The site on this target, an HTH arsR-type domain-containing protein from Pyrobaculum, posed a problem of mixed chemistry: hydrophobic side chains lay among arginines, so a binder had to cover a greasy surface while accommodating positive charge. All structures and binding effects described here, however plausible, were computed and not measured.

Target sequence: MPRSKVVLEFVRGRGCVRVSDVAEAFGISRPSAARHLRKLRDAGFLRMYALGPVAYYCIGQFMESMAKHPLWGRFIEAVRRRADGRPLASIRLSKLLRAVGIEPVAVNLMTAAQLLRQMFSRCERRGKTQVCLK

Starting binder, a 71-residue minibinder: MTDESLEAGKKFYFKALEEYKKAKKEGKKFVTVSERLGKVLLTVTLDTSKSFDENMNKYFAILDKKGFFEF

Structure prediction before any mutation:
């Protein structure tokens, strides 16, 4: 049975996944999920991106793949709507994450910060406001 | 958040995980981990009676309230 093919289609539908996403979706152990994802990566179907202790397995390049994710895509869009090069009131990443349905646990806060790093070259705070430049 | 802050945060998370595992193997209830984040020395006490994830989520919530994760 092509279990790896089913896992690949799951990743294609989300753009990127973590090992825990596969484990939950298929009711399998994290080690088993990791083996599936590594096999798909080694075969050239997925790319792996490490964010410290957390690895994302993606269909293509990290930003493009995350933009297709049902929740992370909404986060990216929410950030883009706030940023247009003018000063704006800063907002906690946890508030943005909750607004799009992402629990602001440690690994998700780090992921959000990584996405901001890739979306903007620089962000500066001026008291309660900030400006972000592409 | 700056590139330096993000990389330091990743480093801290990994260091804390290794110290948590070591402390749990040794039967210690608590272990303190310190790491410099820019001008701030972050000191975290990990409770081995709780999962590592619970420990990290508690401390990231504190960092969030202090403004370390803003846009």
């Amino acid at each position: 049975m092509p279990r790896s093919k089913v896992v690949l289609e799951f990743v294609r539908g989300r753009g990127c996944v973590r090992v825990s996403d596969v484990a939950e979706a298929f009711g399998i152990s994290r080690p088993s999920a990791a083996r599936h994802l590594r096999k798909l990566r080694d075969a050239g179907f997925l790319r792996m991106y490490a964010l410290g202790p957390v690895a994302y397995y993606c269909i293509g390049q990290f930003m493009e793949s995350m933009a297709k994710h049902p929740l992370w895509g909404r986060f990216i869009e929410a950030v883009r709507r706030r940023a247009d090069g003018r000063p704006l009131a800063s907002i906690r990443l946890s508030k943005l994450l909750r607004a799009v349905g992402i629990e602001p646990v440690a690994v998700n806060l780090m992921t959000a910060a990584q996405l901001l790093r890739q979306m903007f070259s620089r962000c500066e705070r001026r008291g309660k406001t900030q400006v972000c430049l592409k | 958040m700056t590139d330096e802050s993000l990389e330091a945060g990743k480093k801290f998370y990994f260091k804390a995980l290794e110290e948590y595992k070591k402390a749990k193997k040794e039967g210690k209830k608590f272990v303190t981990v310190s790491e410099r984040l820019g001008k701030v020395l972050l000191t975290v006490t990990l409770d081995t009676s709780k999962s590592f994830d619970e420990n990290m989520n508690k401390y990231f919530a504190i960092l969030d309230k202090k403004g370390f994760f803003e846009f």

The binder began with two helices against the target and its C-terminal loop alongside target residues 90 to 93.

## Design 1: D3W

With D3W, predicted binding held steady. In the binder's first helix, D3 had formed a salt bridge with target R117; tryptophan instead lay against L116, R117 and C123. The added surface may have offset the lost charge pair and the packing lost by binder L6 and K10. The starting design was retained.

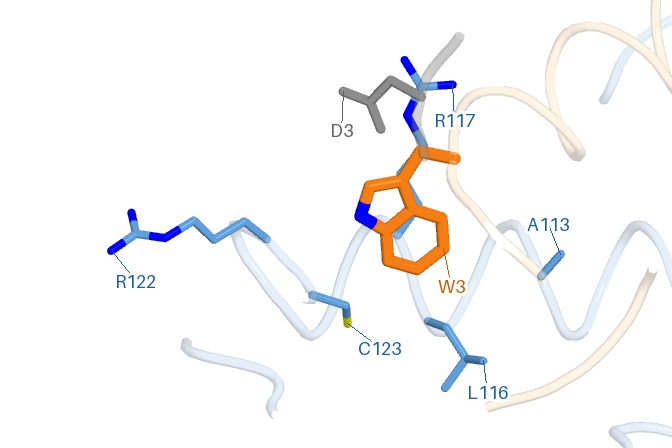
D3W near target L116, R117 and C123, with the old side chain gray, the new one orange and target residues blue. These views use one predicted model apiece and draw its polar contacts as dashes; the text counts only contacts that most of the models share.

## Design 2: F69M

The F69M variant was predicted to bind more weakly than the best design so far. In the binder's terminal loop, F69 had rested against target L93 and L109. Methionine kept the backbone hydrogen bond to L93 but packed only against L109, suggesting that a flexible chain covered the two leucines less well than a flat ring. It was dropped.

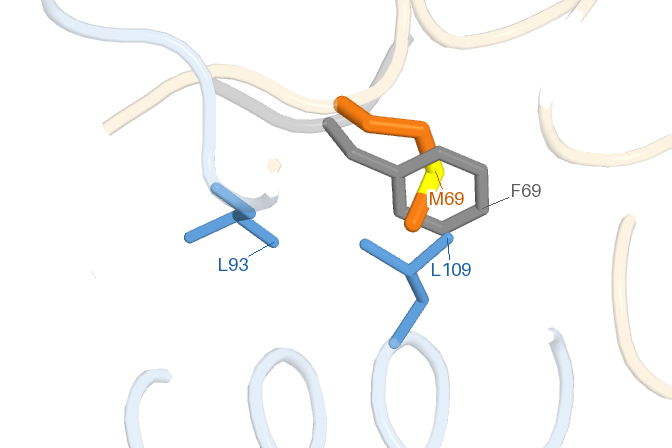
F69M with target L93 and L109.

## Design 3: K10F+N55L+M56L

Between K10F+N55L+M56L and the best design so far, predicted binding favored the latter. At binder position 10, phenylalanine added contact with target P53 and M110 but gave up lysine's hydrogen bond to Q114. In the second helix, L56 settled against target A106, while position 55 stayed uninvolved. The lost hydrogen bond was a possible cause, though no mutation was isolated.

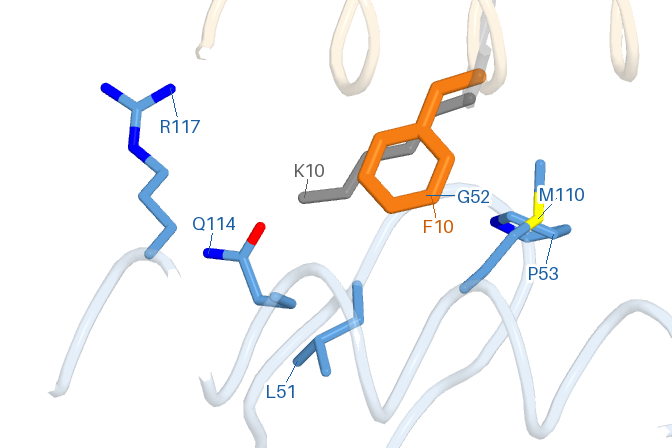
K10F among target L51, G52, P53, M110, Q114 and R117.

## Design 4: F71G

With F71G, predicted binding weakened sharply. The binder's last residue, F71, had filled a pocket lined by target V79, R82, A83, I91, L96, L116 and F120. Without the ring, the binder could not be placed reliably, which suggested that this side chain was an anchor.

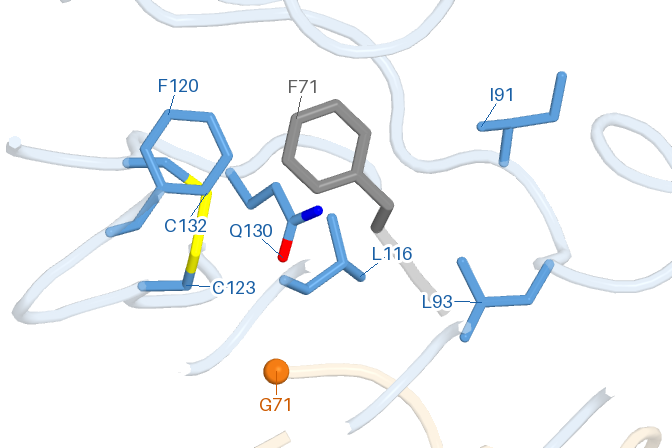
F71G laid onto the earlier pose, near target I91, L93, L116 and F120.

## Design 5: E70T+F71E

Modelled binding of E70T+F71E fell below that of the best design so far. Binder T70 touched target I91 and L93 but lacked glutamate's hydrogen bond to S90. E71 found no lasting partner, and binder F69 lost its backbone bond to target L93. A carboxylate probably suited the largely hydrophobic pocket poorly, although E70T may have contributed.

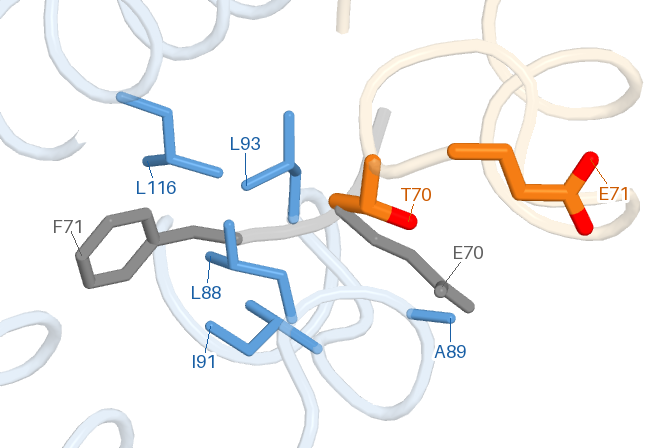
E70T+F71E near target L88, I91, L93 and L116, with the old binder laid onto the new pose.

## Design 6: F71Y

Against F71Y, the best design so far held the predicted advantage. Tyrosine preserved the backbone bond to target I91 and gained L88 and L93, but lost V79, R82, A83 and L96. The hydroxyl seemed to prevent the ring from seating as phenylalanine had.

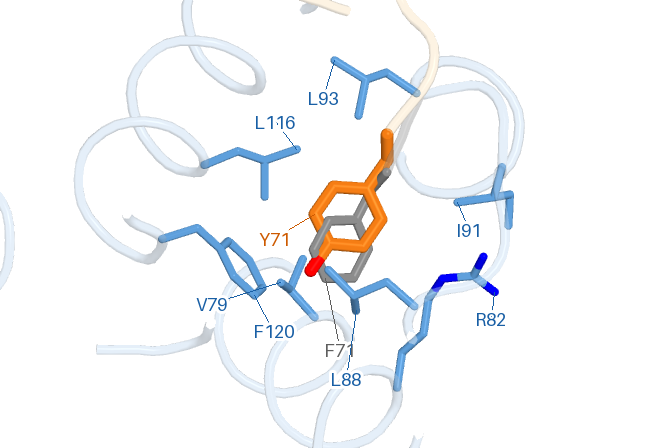
F71Y among target V79, R82, L88, I91, L116 and F120.

## Design 7: D3E+K10M+K65N

With D3E+K10M+K65N, computed binding weakened. The binder shifted: E3 lost the salt bridge to target R117, and M10 lay along M110, A113, Q114 and R117 without lysine's hydrogen bond. Binder N65 gained hydrogen bonds to target R92. The polar losses may have outweighed that gain, but the effects could not be separated.

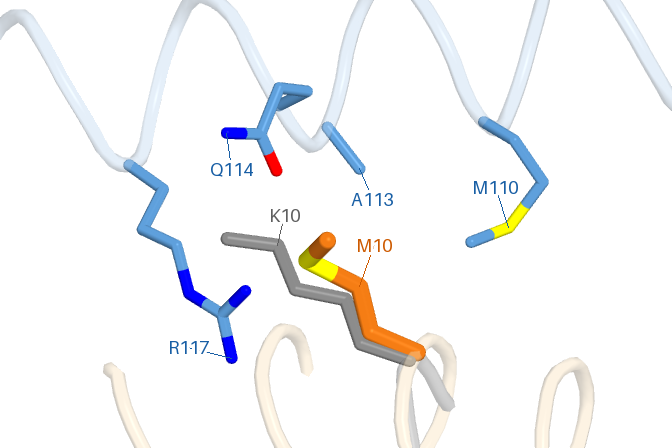
K10M beside target M110, A113, Q114 and R117, with the old binder laid onto the new pose.

## Design 8: K65E

K65E was predicted to bind on par with the best design so far. Binder K65, in the second helix, had only grazed target R92. Glutamate made a hydrogen bond to it through the backbone but no salt bridge, perhaps explaining why charge reversal brought no benefit. It was not kept.

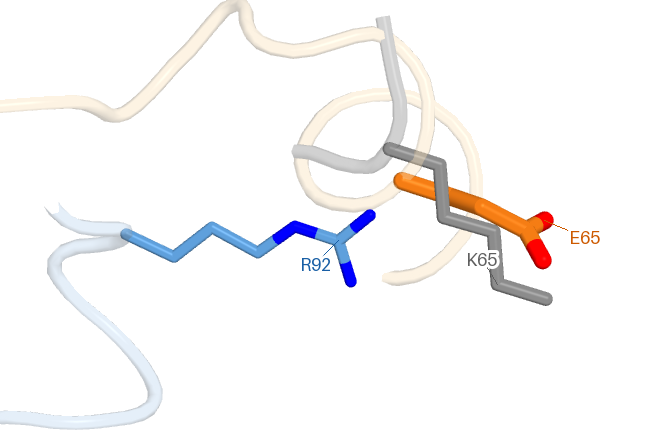
K65E beside target R92.

## Design 9: F69L

Set against F69L, the best design so far led by a wide predicted margin. No dependable placement emerged for the variant, so its contacts were unknown. Hydrophobicity alone was apparently insufficient to replace the ring spanning target L93 and L109.

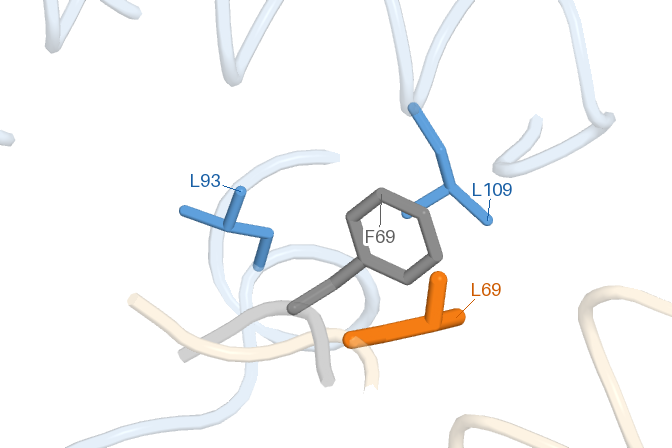
F69L laid onto the earlier pose, near target L93 and L109.

## Design 10: G9L

With G9L, predicted binding improved. Glycine in the binder's first helix had made no persistent contact, whereas leucine reached target M110. It probably helped by covering that methionine and by favoring a helix more than glycine does. Elsewhere, binder E70 exchanged its hydrogen bond to target S90 for a salt bridge with R92. G9L was carried forward.

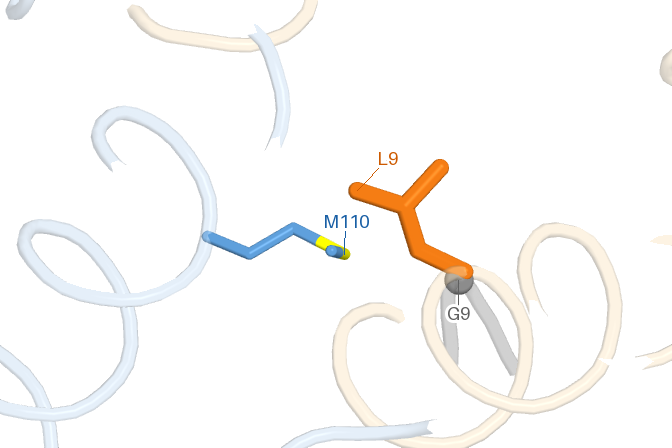
G9L beside target M110.

## Design 11: K10R+D64E+F69W

Predicted binding of K10R+D64E+F69W was far weaker than that of the best design so far. Binder R10 lost target L51 and the hydrogen bond to Q114. E64 added contacts with target S94, and W69 reached A113, but the backbone bonds from binder positions 69 and 71 to target L93 and I91 disappeared. The larger ring may have displaced the loop, though it was not tested alone.

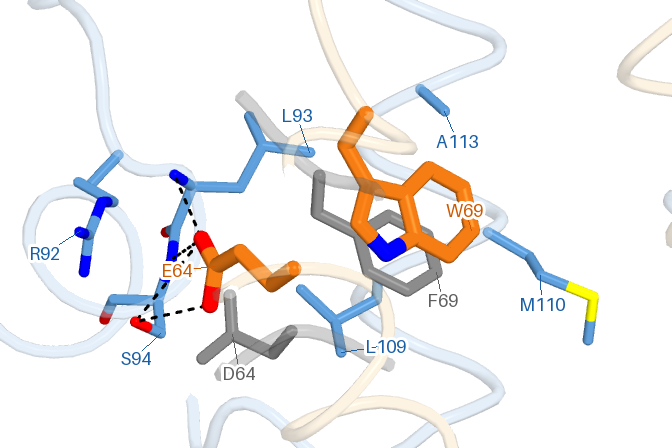
D64E and F69W near target L93, S94, L109 and A113.

## Design 12: E7D+F12L

E7D+F12L had the predicted advantage over the best design so far. Binder E7 had by then no stable partner; the shorter aspartate formed a salt bridge with target R117, and binder D3 added a backbone hydrogen bond to the same arginine. Position 12 stayed off the interface. Better charge pairing was a plausible explanation, but F12L could have acted indirectly. Both were kept.

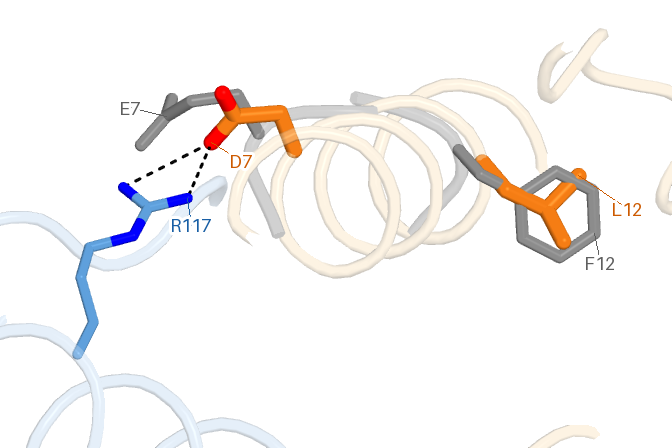
E7D and F12L, with target R117.

## Design 13: L37R+I62V

With L37R+I62V, modelled binding was essentially unchanged. Neither binder position, one in a strand and one in the second helix, engaged the target before or after. Binder E70 regained its hydrogen bond to target S90 without evident benefit. Neither mutation was kept.

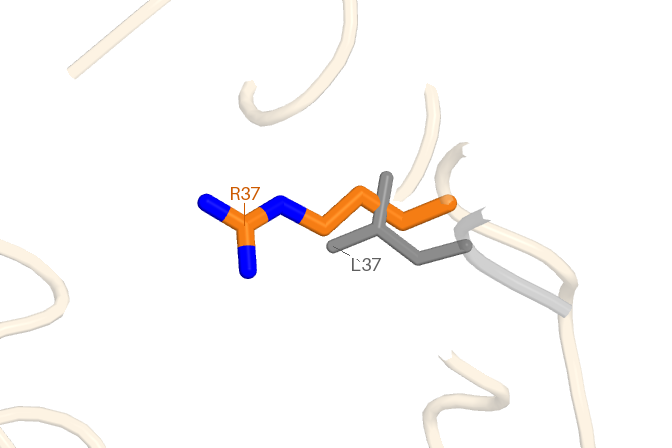
L37R, with no target residue close enough to be drawn.

## Design 14: D7S+F69W

D7S+F69W was expected to bind less strongly than the best design so far. Neutral S7 lost the salt bridge to target R117, and binder D3 lost its backbone bond there. W69 again reached target A113 while losing the backbone bond to L93. Either mutation could have accounted for the decline.

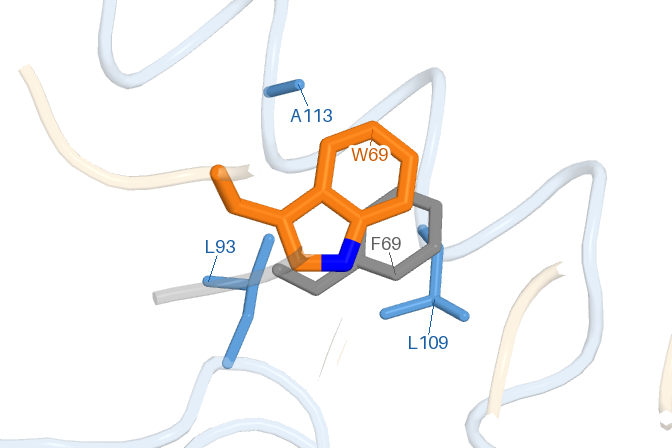
F69W beside target L93, L109 and A113.

## Design 15: F14L+L17I+E70I

In predicted binding, F14L+L17I+E70I came out ahead of the best design so far. In the binder's first helix, L14 added target G52 to the existing P53 contact, I17 still only brushed P53, and Y13 gained V107. In the loop, I70 lay against target S90 as well as R92. Closer nonpolar packing may have helped, though no single mutation could be credited. All three were carried forward.

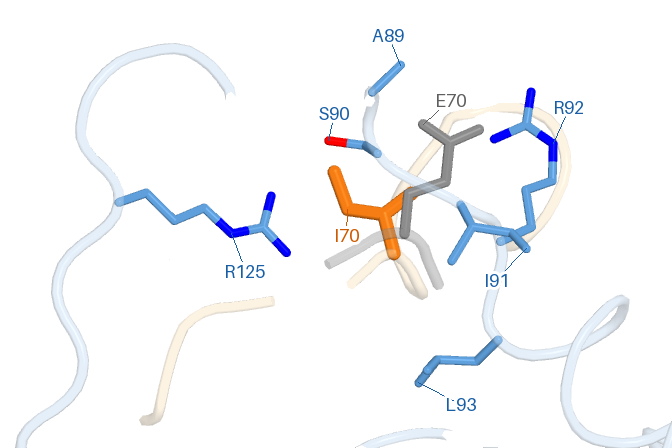
E70I near target S90, I91, R92 and L93.

## Design 16: D3E+N57S

With D3E+N57S, predicted binding declined. Binder E3 kept the salt bridge to target R117 but not the backbone bond, and D7 lost its own salt bridge. In the second helix, S57 appeared too short to reproduce asparagine's hydrogen bond to the backbone of target A106, and hardly reached V105. Either loss may have mattered, and both mutations were dropped.

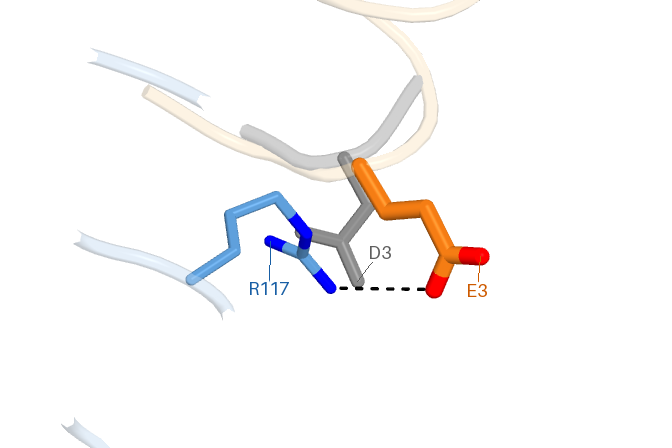
D3E beside target R117.

## Design 17: F69V

F69V was predicted to bind far more weakly than the best design so far. Valine left target L93 and L109 and merely skimmed R125, while binder F71 lost both its packing and its backbone bond with target I91. The small, branched side chain seemed unable to hold the loop in register.

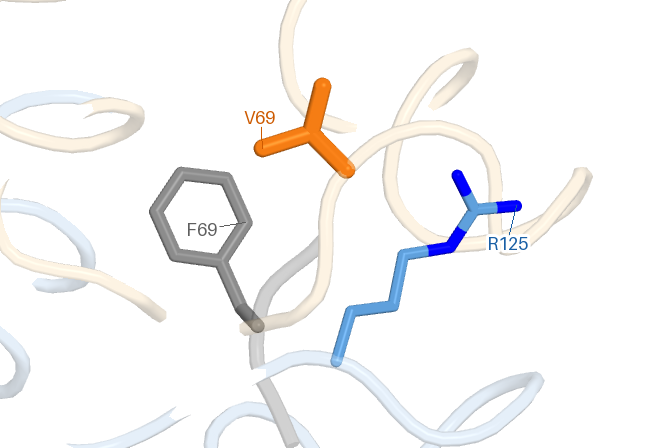
F69V near target R125, with the old binder laid onto the new pose.

## What the predictions favored

Design 15 was the best overall, carrying E7D+G9L+F12L+F14L+L17I+E70I. Its interface was modelled with confidence, and its predicted binding was far better than the start's.

Final sequence: MTDESLDALKKLYLKAIEEYKKAKKEGKKFVTVSERLGKVLLTVTLDTSKSFDENMNKYFAILDKKGFFIF

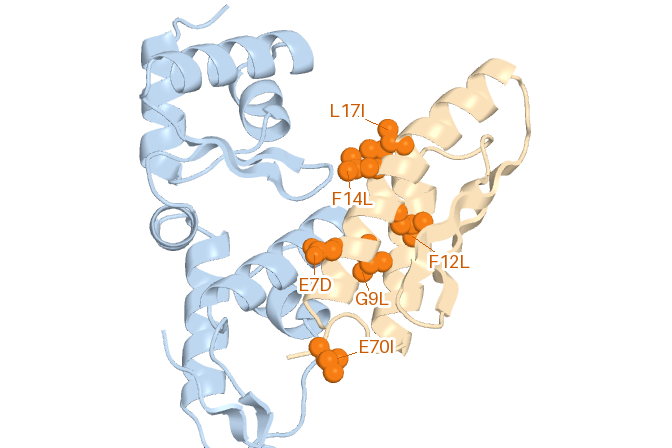
The final complex, with the target pale blue, the binder pale orange and side chains that differ from the start as orange spheres.

The predictions favored phenylalanine at two binder positions: 71, filling the pocket around target I91, L116 and F120, and 69, spanning L93 and L109, with backbone hydrogen bonds to I91 and L93 intact. Aliphatic replacements at 69 and glycine or tyrosine at 71 were disfavored even alone; tryptophan at 69 and glutamate at 71 fared badly in combinations.

Along the binder's helices, the favored arrangement put leucine at 9 near target M110, with L6, Y13, L14 and F60 covering the surrounding surface. Aspartates at 3 and 7 paired with target R117, although position 3 tolerated tryptophan. Binder K10, N57 and D64 hydrogen-bonded to target Q114, A106 and S94, and looked worth preserving, though they were only ever changed alongside other residues. Extra hydrophobic contact appeared most useful where it left both phenylalanines and these polar bonds in place.